The antibody in this series covers a mostly helical surface of a SaV-like protein. An acidic stretch runs from a loop into a helix at one side, lysines and an arginine cluster at the other, and aliphatic and aromatic side chains offer places to pack. Every structure and outcome here is computed by a predictive model, not measured, so real binding may differ.

Target sequence: MKNEIQIDHPEHYQSDGIEVIDIIDNFNLNFNLGNSIKYILRADKKGNRKQDLQKALWYLNHELLKYNG

Starting antibody Fv: VH: QVQLVQSGAEVKKPGASVKVSCKASGYTFTDRTIHWVRQAPGQGLEWMGYIRSRFDRVKYNEKFKGKATMTSDTSASTAYMELSSLRSDDTAVYYCARPADFDFTFLYWGQGTTVTVSS VL: DIVMTQSPSTLSASVGDRVTITCKASQSIDKNLAWYQQKPGKAPKLLISDADELESGVPSRFSGSGSGTEFTLTISSLQPDDFATYFCQQYYSTPWTFGQGTKLEIK

Co-folded model of the target and the binder:
Amino acid sequence: MKNEIQIDHPEHYQSDGIEVIDIIDNFNLNFNLGNSIKYILRADKKGNRKQDLQKALWYLNHELLKYNG
Amino acid sequence: QVQLVQSGAEVKKPGASVKVSCKASGYTFTDRTIHWVRQAPGQGLEWMGYIRSRFDRVKYNEKFKGKATMTSDTSASTAYMELSSLRSDDTAVYYCARPADFDFTFLYWGQGTTVTVSS
Amino acid sequence: DIVMTQSPSTLSASVGDRVTITCKASQSIDKNLAWYQQKPGKAPKLLISDADELESGVPSRFSGSGSGTEFTLTISSLQPDDFATYFCQQYYSTPWTFGQGTKLEIK
């Protein structure tokens, strides 16, 4: 069972008025970095923390593949 | 409960303009983008762009620049899309949609507004 | 723009059948793919995100798979409520683009 209860609003996601697309556009993130940020920010919001962290890691690893040794 | 309620169907003549509204409820309107998606009769869906009301930011699919103008009224929690210089091939159902939180998938949709352009 | 191509355009099937709909992207989109169901006169309904994650409240007979350029939506045992048009959508890069749709009809 996941840790689904949030301190303030357990039934829904709450934003500080920031959406993932704001971060991507403001910092000119590429899609791998943008997806990594998306899953990091989702991790405690949608109640599937481990899966979201694994996805974030997957996109970071994909970005690292652009850097050959 | 998030809801998006759109204005009613419109019949217009070529060369006219139309303004479709999308009233949001069940969340803080300024916290999320509202996207517009069109569906011509018997056709698939086309993403038209979004408005981010808090930052007065609009991003258009290049295909619709000059055709569509997206605005909002934050005091009324309402997004608008105006189509100018209507042609018969602008006949379509126009949807507003909101992404799921912290995602790009469209979880919430308006009921659609049918715009018919005919002589 | 990333082109999404669905096949088949129309699929005839009977209640109880297992059906598979495919979606091909013109370039890799990793797992940034959603599936929507649309019934006549209604807005699309999100079924699956991230290629294989079932949306809350969607029946478990729906499943998705794929990564990169090829994706499938599978309905394991078709029900009467499943006769609809299905769309895939990429959200890897703007403009977001949709497949042309697959109409699932009763045989």
């Amino acid at each position: 069972m996941k840790n689904e209860i949030q301190i303030d609003h357990p039934e829904h996601y709450q934003s500080d008025g920031i959406e993932v697309i704001d971060i991507i556009d403001n910092f000119n993130l590429n899609f791998n970095l943008g997806n990594s940020i998306k899953y990091i920010l989702r991790a405690d919001k949608k109640g599937n923390r481990k899966q979201d962290l694994q996805k974030a890691l997957w996109y970071l690893n994909h970005e690292l593949l652009k850097y050959n040794g | 409960q998030v809801q998006l309620v759109q204005s009613g169907a419109e019949v217009k003549k070529p060369g006219a303009s139309v303004k479709v509204s999308c009233k949001a409820s069940g969340y803080t309107f300024t916290d999320r983008t509202i996207h517009w998606v069109r569906q011509a009769p018997g056709q698939g869906l086309e993403w038209m762009g979004y408005i981010r009301s808090r930052f007065d930011r609009v991003k258009y699919n290049e295909k619709f620049k000059g055709k569509a103008t997206m605005t909002s009224d934050t005091s009324a929690s309402t997004a608008y899309m105006e189509l100018s210089s209507l042609r018969s091939d602008d006949t379509a159902v126009y949807y507003c949609a909101r992404p799921a939180d912290f995602d790009f998938t469209f979880l919430y949709w308006g009921q659609g507004t049918t715009v018919t352009v005919s002589s | 723009d990333i082109v999404m191509t669905q096949s088949p355009s129309t699929l005839s099937a009977s209640v109880g059948d297992r059906v598979t709909i495919t979606c091909k992207a013109s370039q890799s989109i990793d797992k940034n793919l959603a599936w929507y169901q649309q019934k006549p006169g209604k807005a699309p309904k999100l079924l699956i995100s991230d290629a294989d994650e079932l949306e809350s409240g969607v029946p478990s007979r729906f499943s998705g798979s794929g990564s990169g350029t090829e994706f499938t939506l599978t309905i394991s045992s078709l029900q009467p409520d499943d006769f609809a048009t299905y769309f895939c959508q990429q959200y890897y890069s703007t403009p977001w683009t949709f497949g042309q749709g697959t109409k699932l009809e009763i045989k």

Binder residues carry H: for the heavy chain or L: for the light chain, and target residues have no prefix. Numbering is sequential along each chain. Each round starts from the baseline, the best design so far.

What does L:D50S do in CDR-L2?

Result: Predicted binding is about the same, so the baseline stays. The aspartate forms salt bridges with K38, R42 and K55 and a hydrogen bond to Y39. Serine keeps only the hydrogen bond, which suggests that a small polar residue can serve here without a charge.

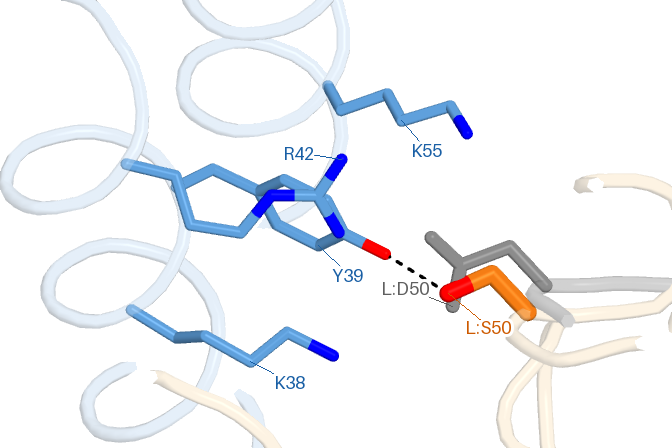
L:D50S, with the old side chain in gray, the new one in orange and target residues K38, Y39, R42 and K55 in blue. These views use one predicted model apiece and draw its polar contacts as dashes; the text counts only contacts that most of the models share.

How does H:F104L fare in CDR-H3?

Result: Expected affinity is essentially unchanged, and phenylalanine stays. Its ring lies against V20, I21 and I24, while leucine reaches V20 and I21. A smaller hydrophobic side chain apparently covers enough of this patch.

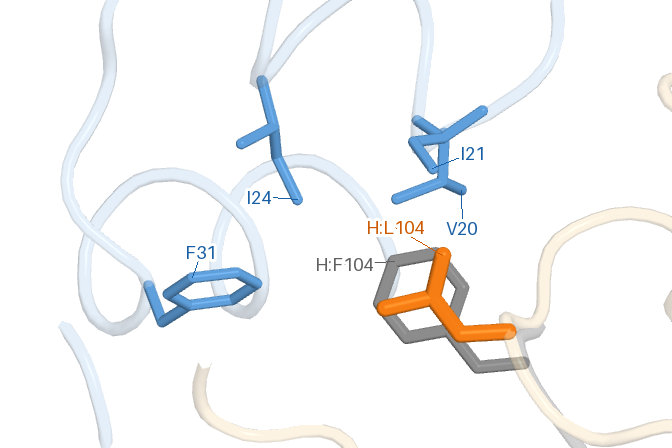
H:F104L beside target residues V20, I21, I24 and F31.

What happens with H:R52I in CDR-H2?

Result: The variant is a poorer predicted binder and is set aside. Arginine hydrogen bonds to the G17 backbone and forms a salt bridge with D22. Isoleucine's side chain can do neither and may suit this polar spot badly, but the model cannot place the variant reliably enough to tell.

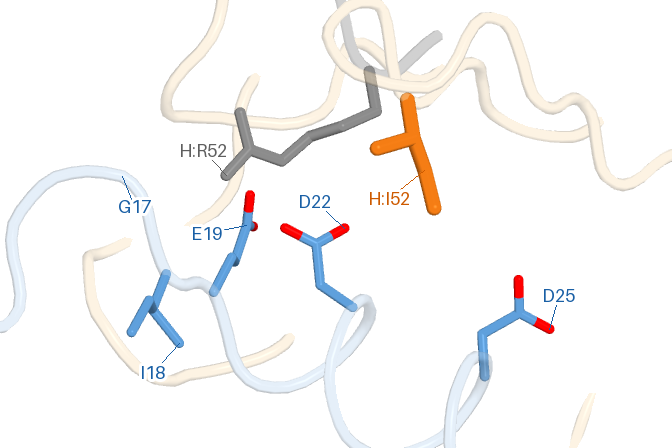
H:R52I near target residues G17, E19 and D22.

What about pairing H:F104Y with L:E53S in CDR-L2?

Result: The pair is less likely to bind, by the model, and is dropped. Tyrosine adds a hydroxyl to the ring that meets V20, I21 and I24, and serine removes the charge that pairs with R42 and K55. Either could be costly, and there is no dependable structure to show the new contacts.

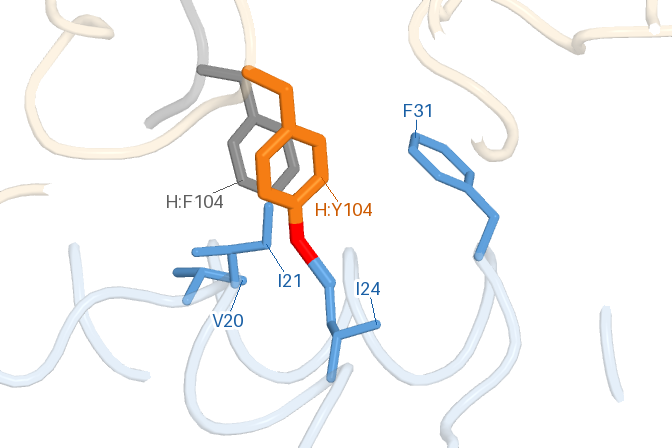
H:F104Y with target residues V20, I21, I24 and F31.

How do H:R32H in CDR-H1 and H:R52S work together?

Result: They are predicted to stabilize the complex, and both enter the baseline. H:H32 trades arginine's hydrogen bond to S15 for one to E19. H:S52 gives up the G17 bond and the D22 salt bridge but hydrogen bonds to D22.

Nearby, H:R54 takes over the G17 backbone, H:T33 meets I21, and H:Y50 settles against D25. Shorter side chains may let these loops fit the acidic stretch more closely, though this round cannot divide the credit.

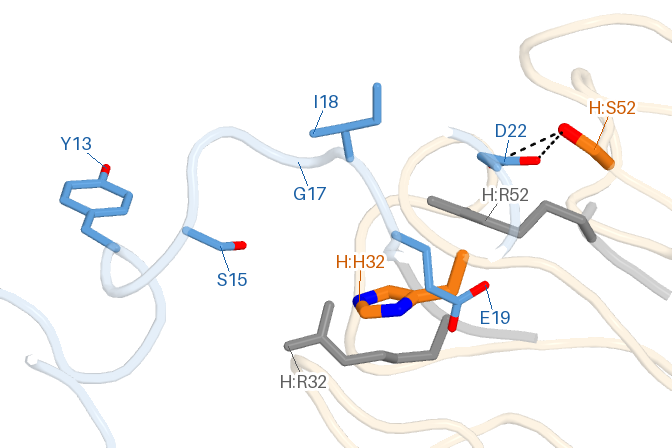
H:R52S and H:R32H among target residues S15, G17, E19 and D22.

What comes of H:P99L in CDR-H3 with L:N32G in CDR-L1?

Result: This design is predicted to bind more tightly and becomes the baseline. Proline rests against E19, whereas leucine reaches I21, a more natural partner for a hydrocarbon side chain. Glycine gives up most of the asparagine's contact with F31, and several contacts disappear elsewhere, including the salt bridge from L:D50 to K55. The contacts alone do not fully explain the gain.

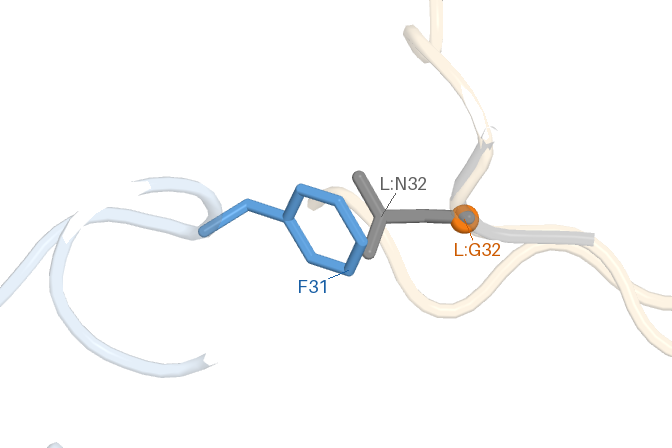
L:N32G beside target residue F31, with the old binder laid onto the new pose.

What does H:D103G do in CDR-H3?

Result: It is expected to enhance affinity and is carried forward. The aspartate's salt bridge with K38 goes, leaving glycine only grazing that lysine, while H:R54 regains a bond to the G17 backbone lost in the previous round. Glycine may allow a loop shape that is worth more than the charge pair.

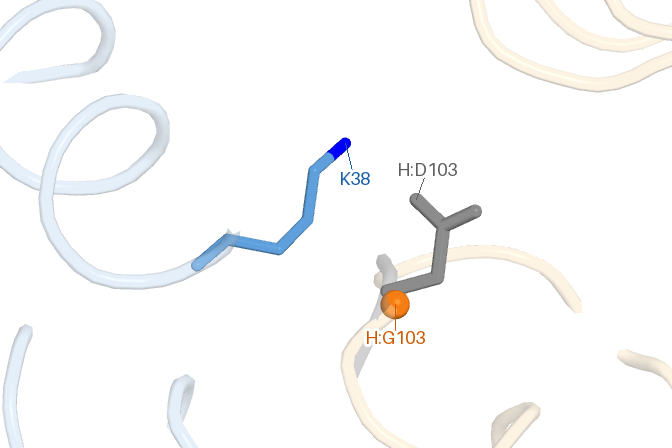
H:D103G next to target residue K38.

How does L:D50W fare alongside L:W96F in CDR-L3?

Result: The variant is a far poorer predicted binder, so the baseline holds. L:W50 lies against W58 and Y59 in place of the aspartate's bonds to K38 and Y39, and L:E53 loses its salt bridge with R42. L:F96 keeps the contact with I21. Bulk beside the basic cluster looks the likelier cause, although the substitutions are not tested separately.

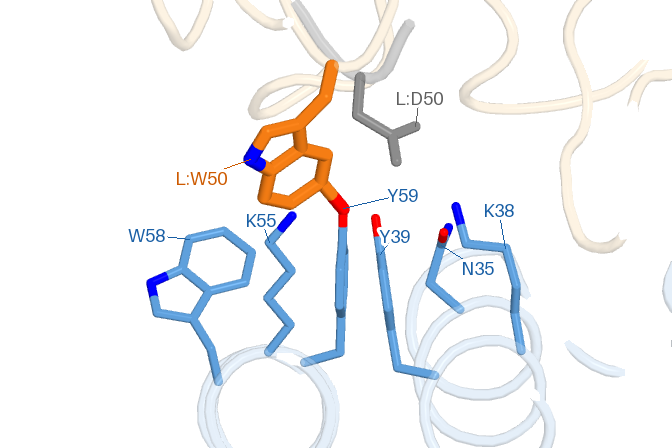
L:D50W among target residues K38, Y39, W58 and Y59.

What if L:D50Q comes with L:Y92W in CDR-L3?

Result: The pair is predicted to destabilize the complex greatly and is discarded. Glutamine hydrogen bonds to N35 and Y59 instead of engaging K38 and Y39, while L:W92 meets F31 as the tyrosine does. As in the previous round, H:F104 loses contact with K38. Since serine is tolerated in place of L:D50, size may matter more than charge there, but L:Y92W could share the blame.

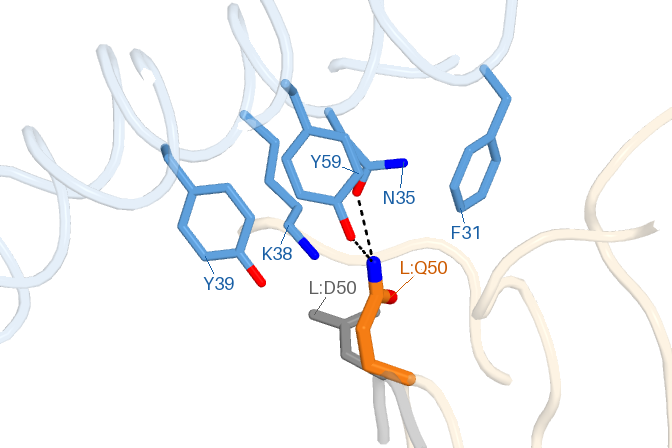
L:D50Q with target residues N35, K38, Y39 and Y59.

What happens when L:G32N restores the asparagine in CDR-L1?

Result: The design is predicted to bind more weakly, so glycine stays. Glycine only brushes F31, and asparagine now makes similarly faint contact with N35 and Y59. Around it, L:Y91 loses F31, and L:D30 swaps a hydrogen bond to the target's H62 for contact with W58. Glycine seems to help by leaving its neighbors room.

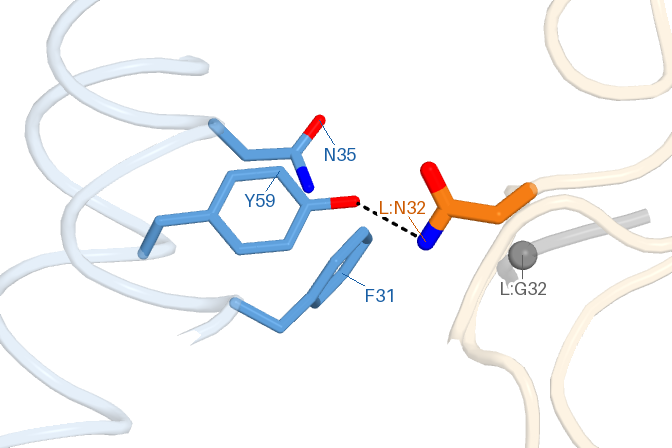
L:G32N near target residues F31, N35 and Y59.

How does CDR-H2 respond to H:S52P?

Result: The variant is much less likely to bind, by the model, and is not kept. Proline cannot make serine's hydrogen bond and scarcely reaches D22. H:R57 also loses its salt bridge with D22 and its contact with D25, and H:F55 leaves I18. The rigid ring probably distorts the loop.

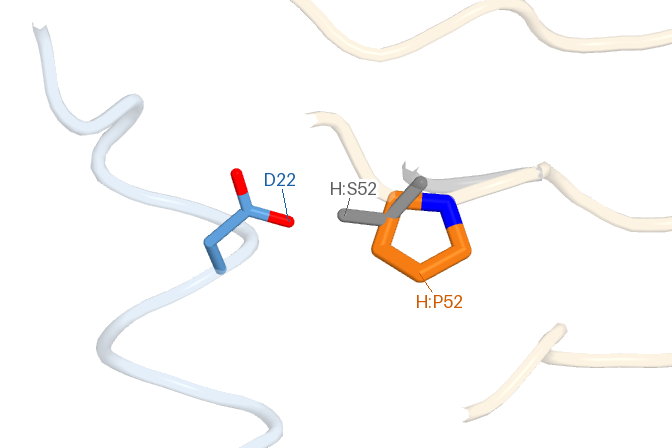
H:S52P beside target residue D22.

What is the effect of H:R54H in CDR-H2 together with L:E53D?

Result: They are expected to reduce affinity, and neither is retained. Histidine loses arginine's hydrogen bond to the G17 backbone. Aspartate has glutamate's charge but is a carbon shorter, and its salt bridges with R42 and K55 fail to form. Both positions plausibly depend on reach, though their effects cannot be separated.

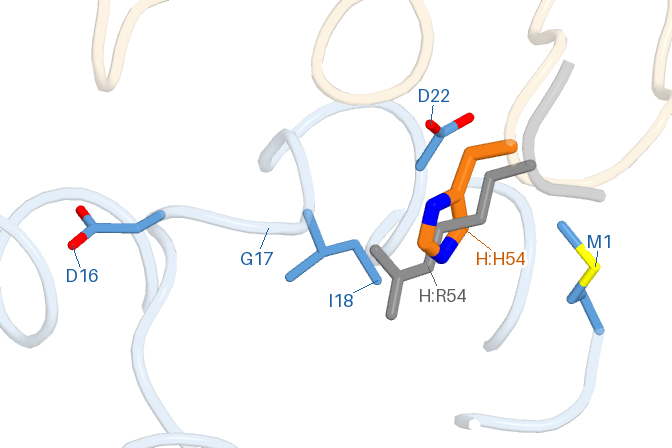
H:R54H near target residues G17, I18 and D22.

What about H:L99K combined with L:E53Q?

Result: This design is predicted to bind far more weakly, leaving the baseline in place. Lysine gives up leucine's close contact with I21 and hardly engages E19, which loses its hydrogen bond from H:H32. Glutamine has glutamate's length but no charge, so the salt bridges with R42 and K55 disappear. Both losses may contribute.

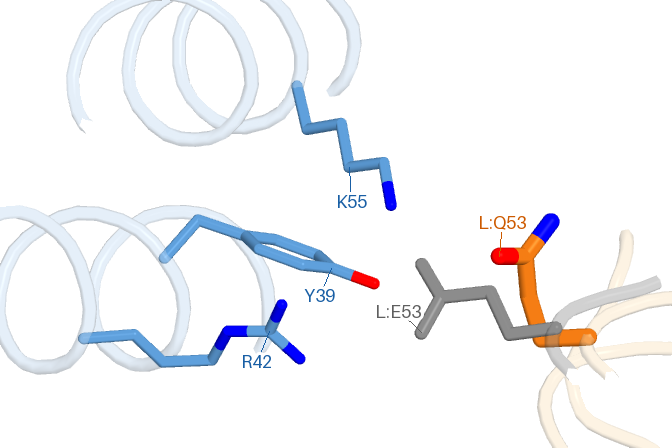
L:E53Q with target residues Y39, R42 and K55.

What does L:D30I do in CDR-L1?

Result: The variant is a better predicted binder and becomes the baseline. Aspartate touches F31 and hydrogen bonds to the target's H62. Isoleucine gives up that bond and nestles against both F31 and W58. A hydrophobic side chain likely suits these aromatic rings better than a carboxylate, which is costly to shield from water.

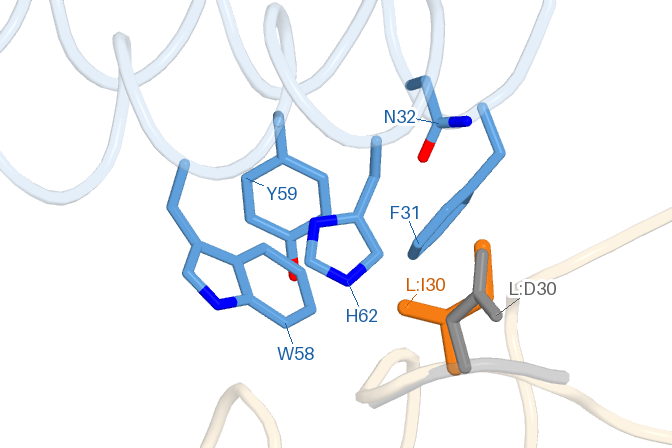
L:D30I among target residues F31, W58 and H62.

What happens when H:S52R brings back the starting arginine?

Result: It is predicted to destabilize the complex, so serine remains. Arginine replaces serine's hydrogen bond with its original G17 bond and D22 salt bridge. However, H:T33 loses I21, H:F55 loses N26, and H:R57 loses D25. This round isolates serine's advantage and suggests that arginine makes its contacts at its neighbors' expense.

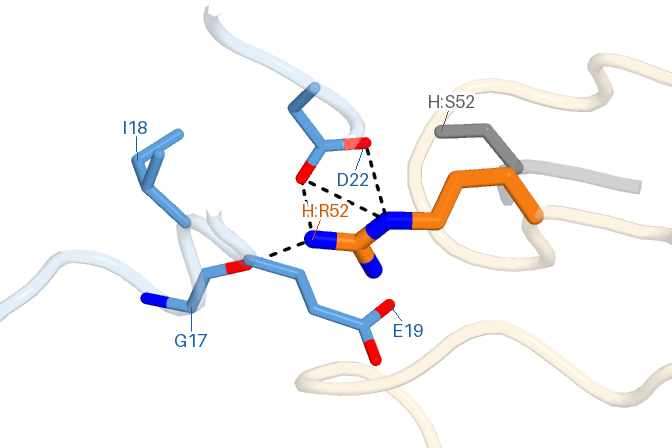
H:S52R near target residues G17, E19 and D22.

How do H:Y50W and H:F55H fare together in CDR-H2?

Result: The pair is expected to reduce affinity and is set aside. Tryptophan lies against I21 and D25 but lacks tyrosine's hydrogen bond to D25. Histidine keeps phenylalanine's contact with D22 and loses N26. The hydrogen bonds from H:H32 to E19 and H:S52 to D22 also go, and a new salt bridge from H:R57 to D25 apparently cannot compensate.

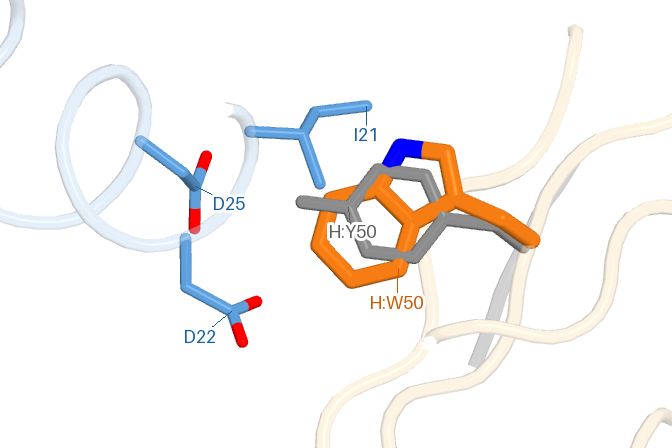
H:Y50W beside target residues I21, D22 and D25.

The best design overall carries H:R32H, H:R52S, H:P99L, H:D103G, L:D30I and L:N32G. It is a far better predicted binder than the start, and its interface is modelled with confidence.

Final design: VH: QVQLVQSGAEVKKPGASVKVSCKASGYTFTDHTIHWVRQAPGQGLEWMGYISSRFDRVKYNEKFKGKATMTSDTSASTAYMELSSLRSDDTAVYYCARLADFGFTFLYWGQGTTVTVSS VL: DIVMTQSPSTLSASVGDRVTITCKASQSIIKGLAWYQQKPGKAPKLLISDADELESGVPSRFSGSGSGTEFTLTISSLQPDDFATYFCQQYYSTPWTFGQGTKLEIK

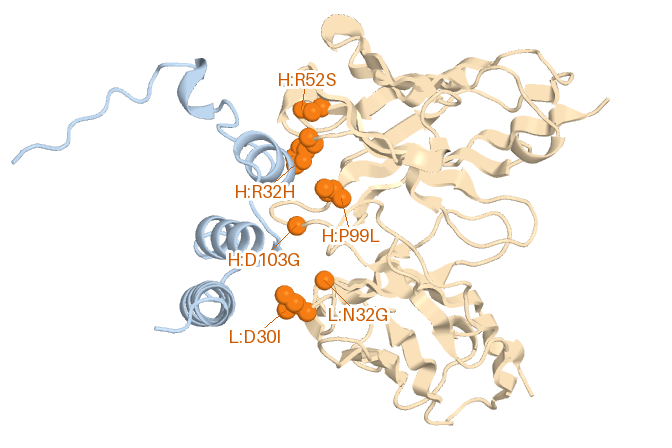
The whole final complex, with the target in pale blue, the binder in pale orange and side chains that differ from the start as orange spheres.

So what does this target want from a binder? Along the acidic stretch, the predictions favor a close polar network: H:H32 and H:T33 bonding to E19, a small H:S52 and a charged H:R57 at D22, H:Y50 and H:K59 at D25, and H:R54 reaching the G17 backbone. At the basic cluster, they favor a short polar residue like L:D50 near K38 and Y39, and a long acidic one like L:E53 for R42 and K55, although the latter is only ever replaced in paired substitutions.

On the nonpolar patches, the predictions favor hydrophobic side chains: H:L99 and L:W96 on I21, H:F104 or a leucine over V20 and I21, H:F102 by L41, and L:I30, L:Y91 and L:Y92 around F31. At H:G103 and L:G32, having no side chain beats the starting residue.

The predictions argue against isoleucine, proline or arginine in place of H:S52 and, less directly, against enlarging L:D50 or replacing H:L99 with lysine. They also caution against prizing a salt bridge for its own sake, since a smaller residue that lets its neighbors fit can be worth more.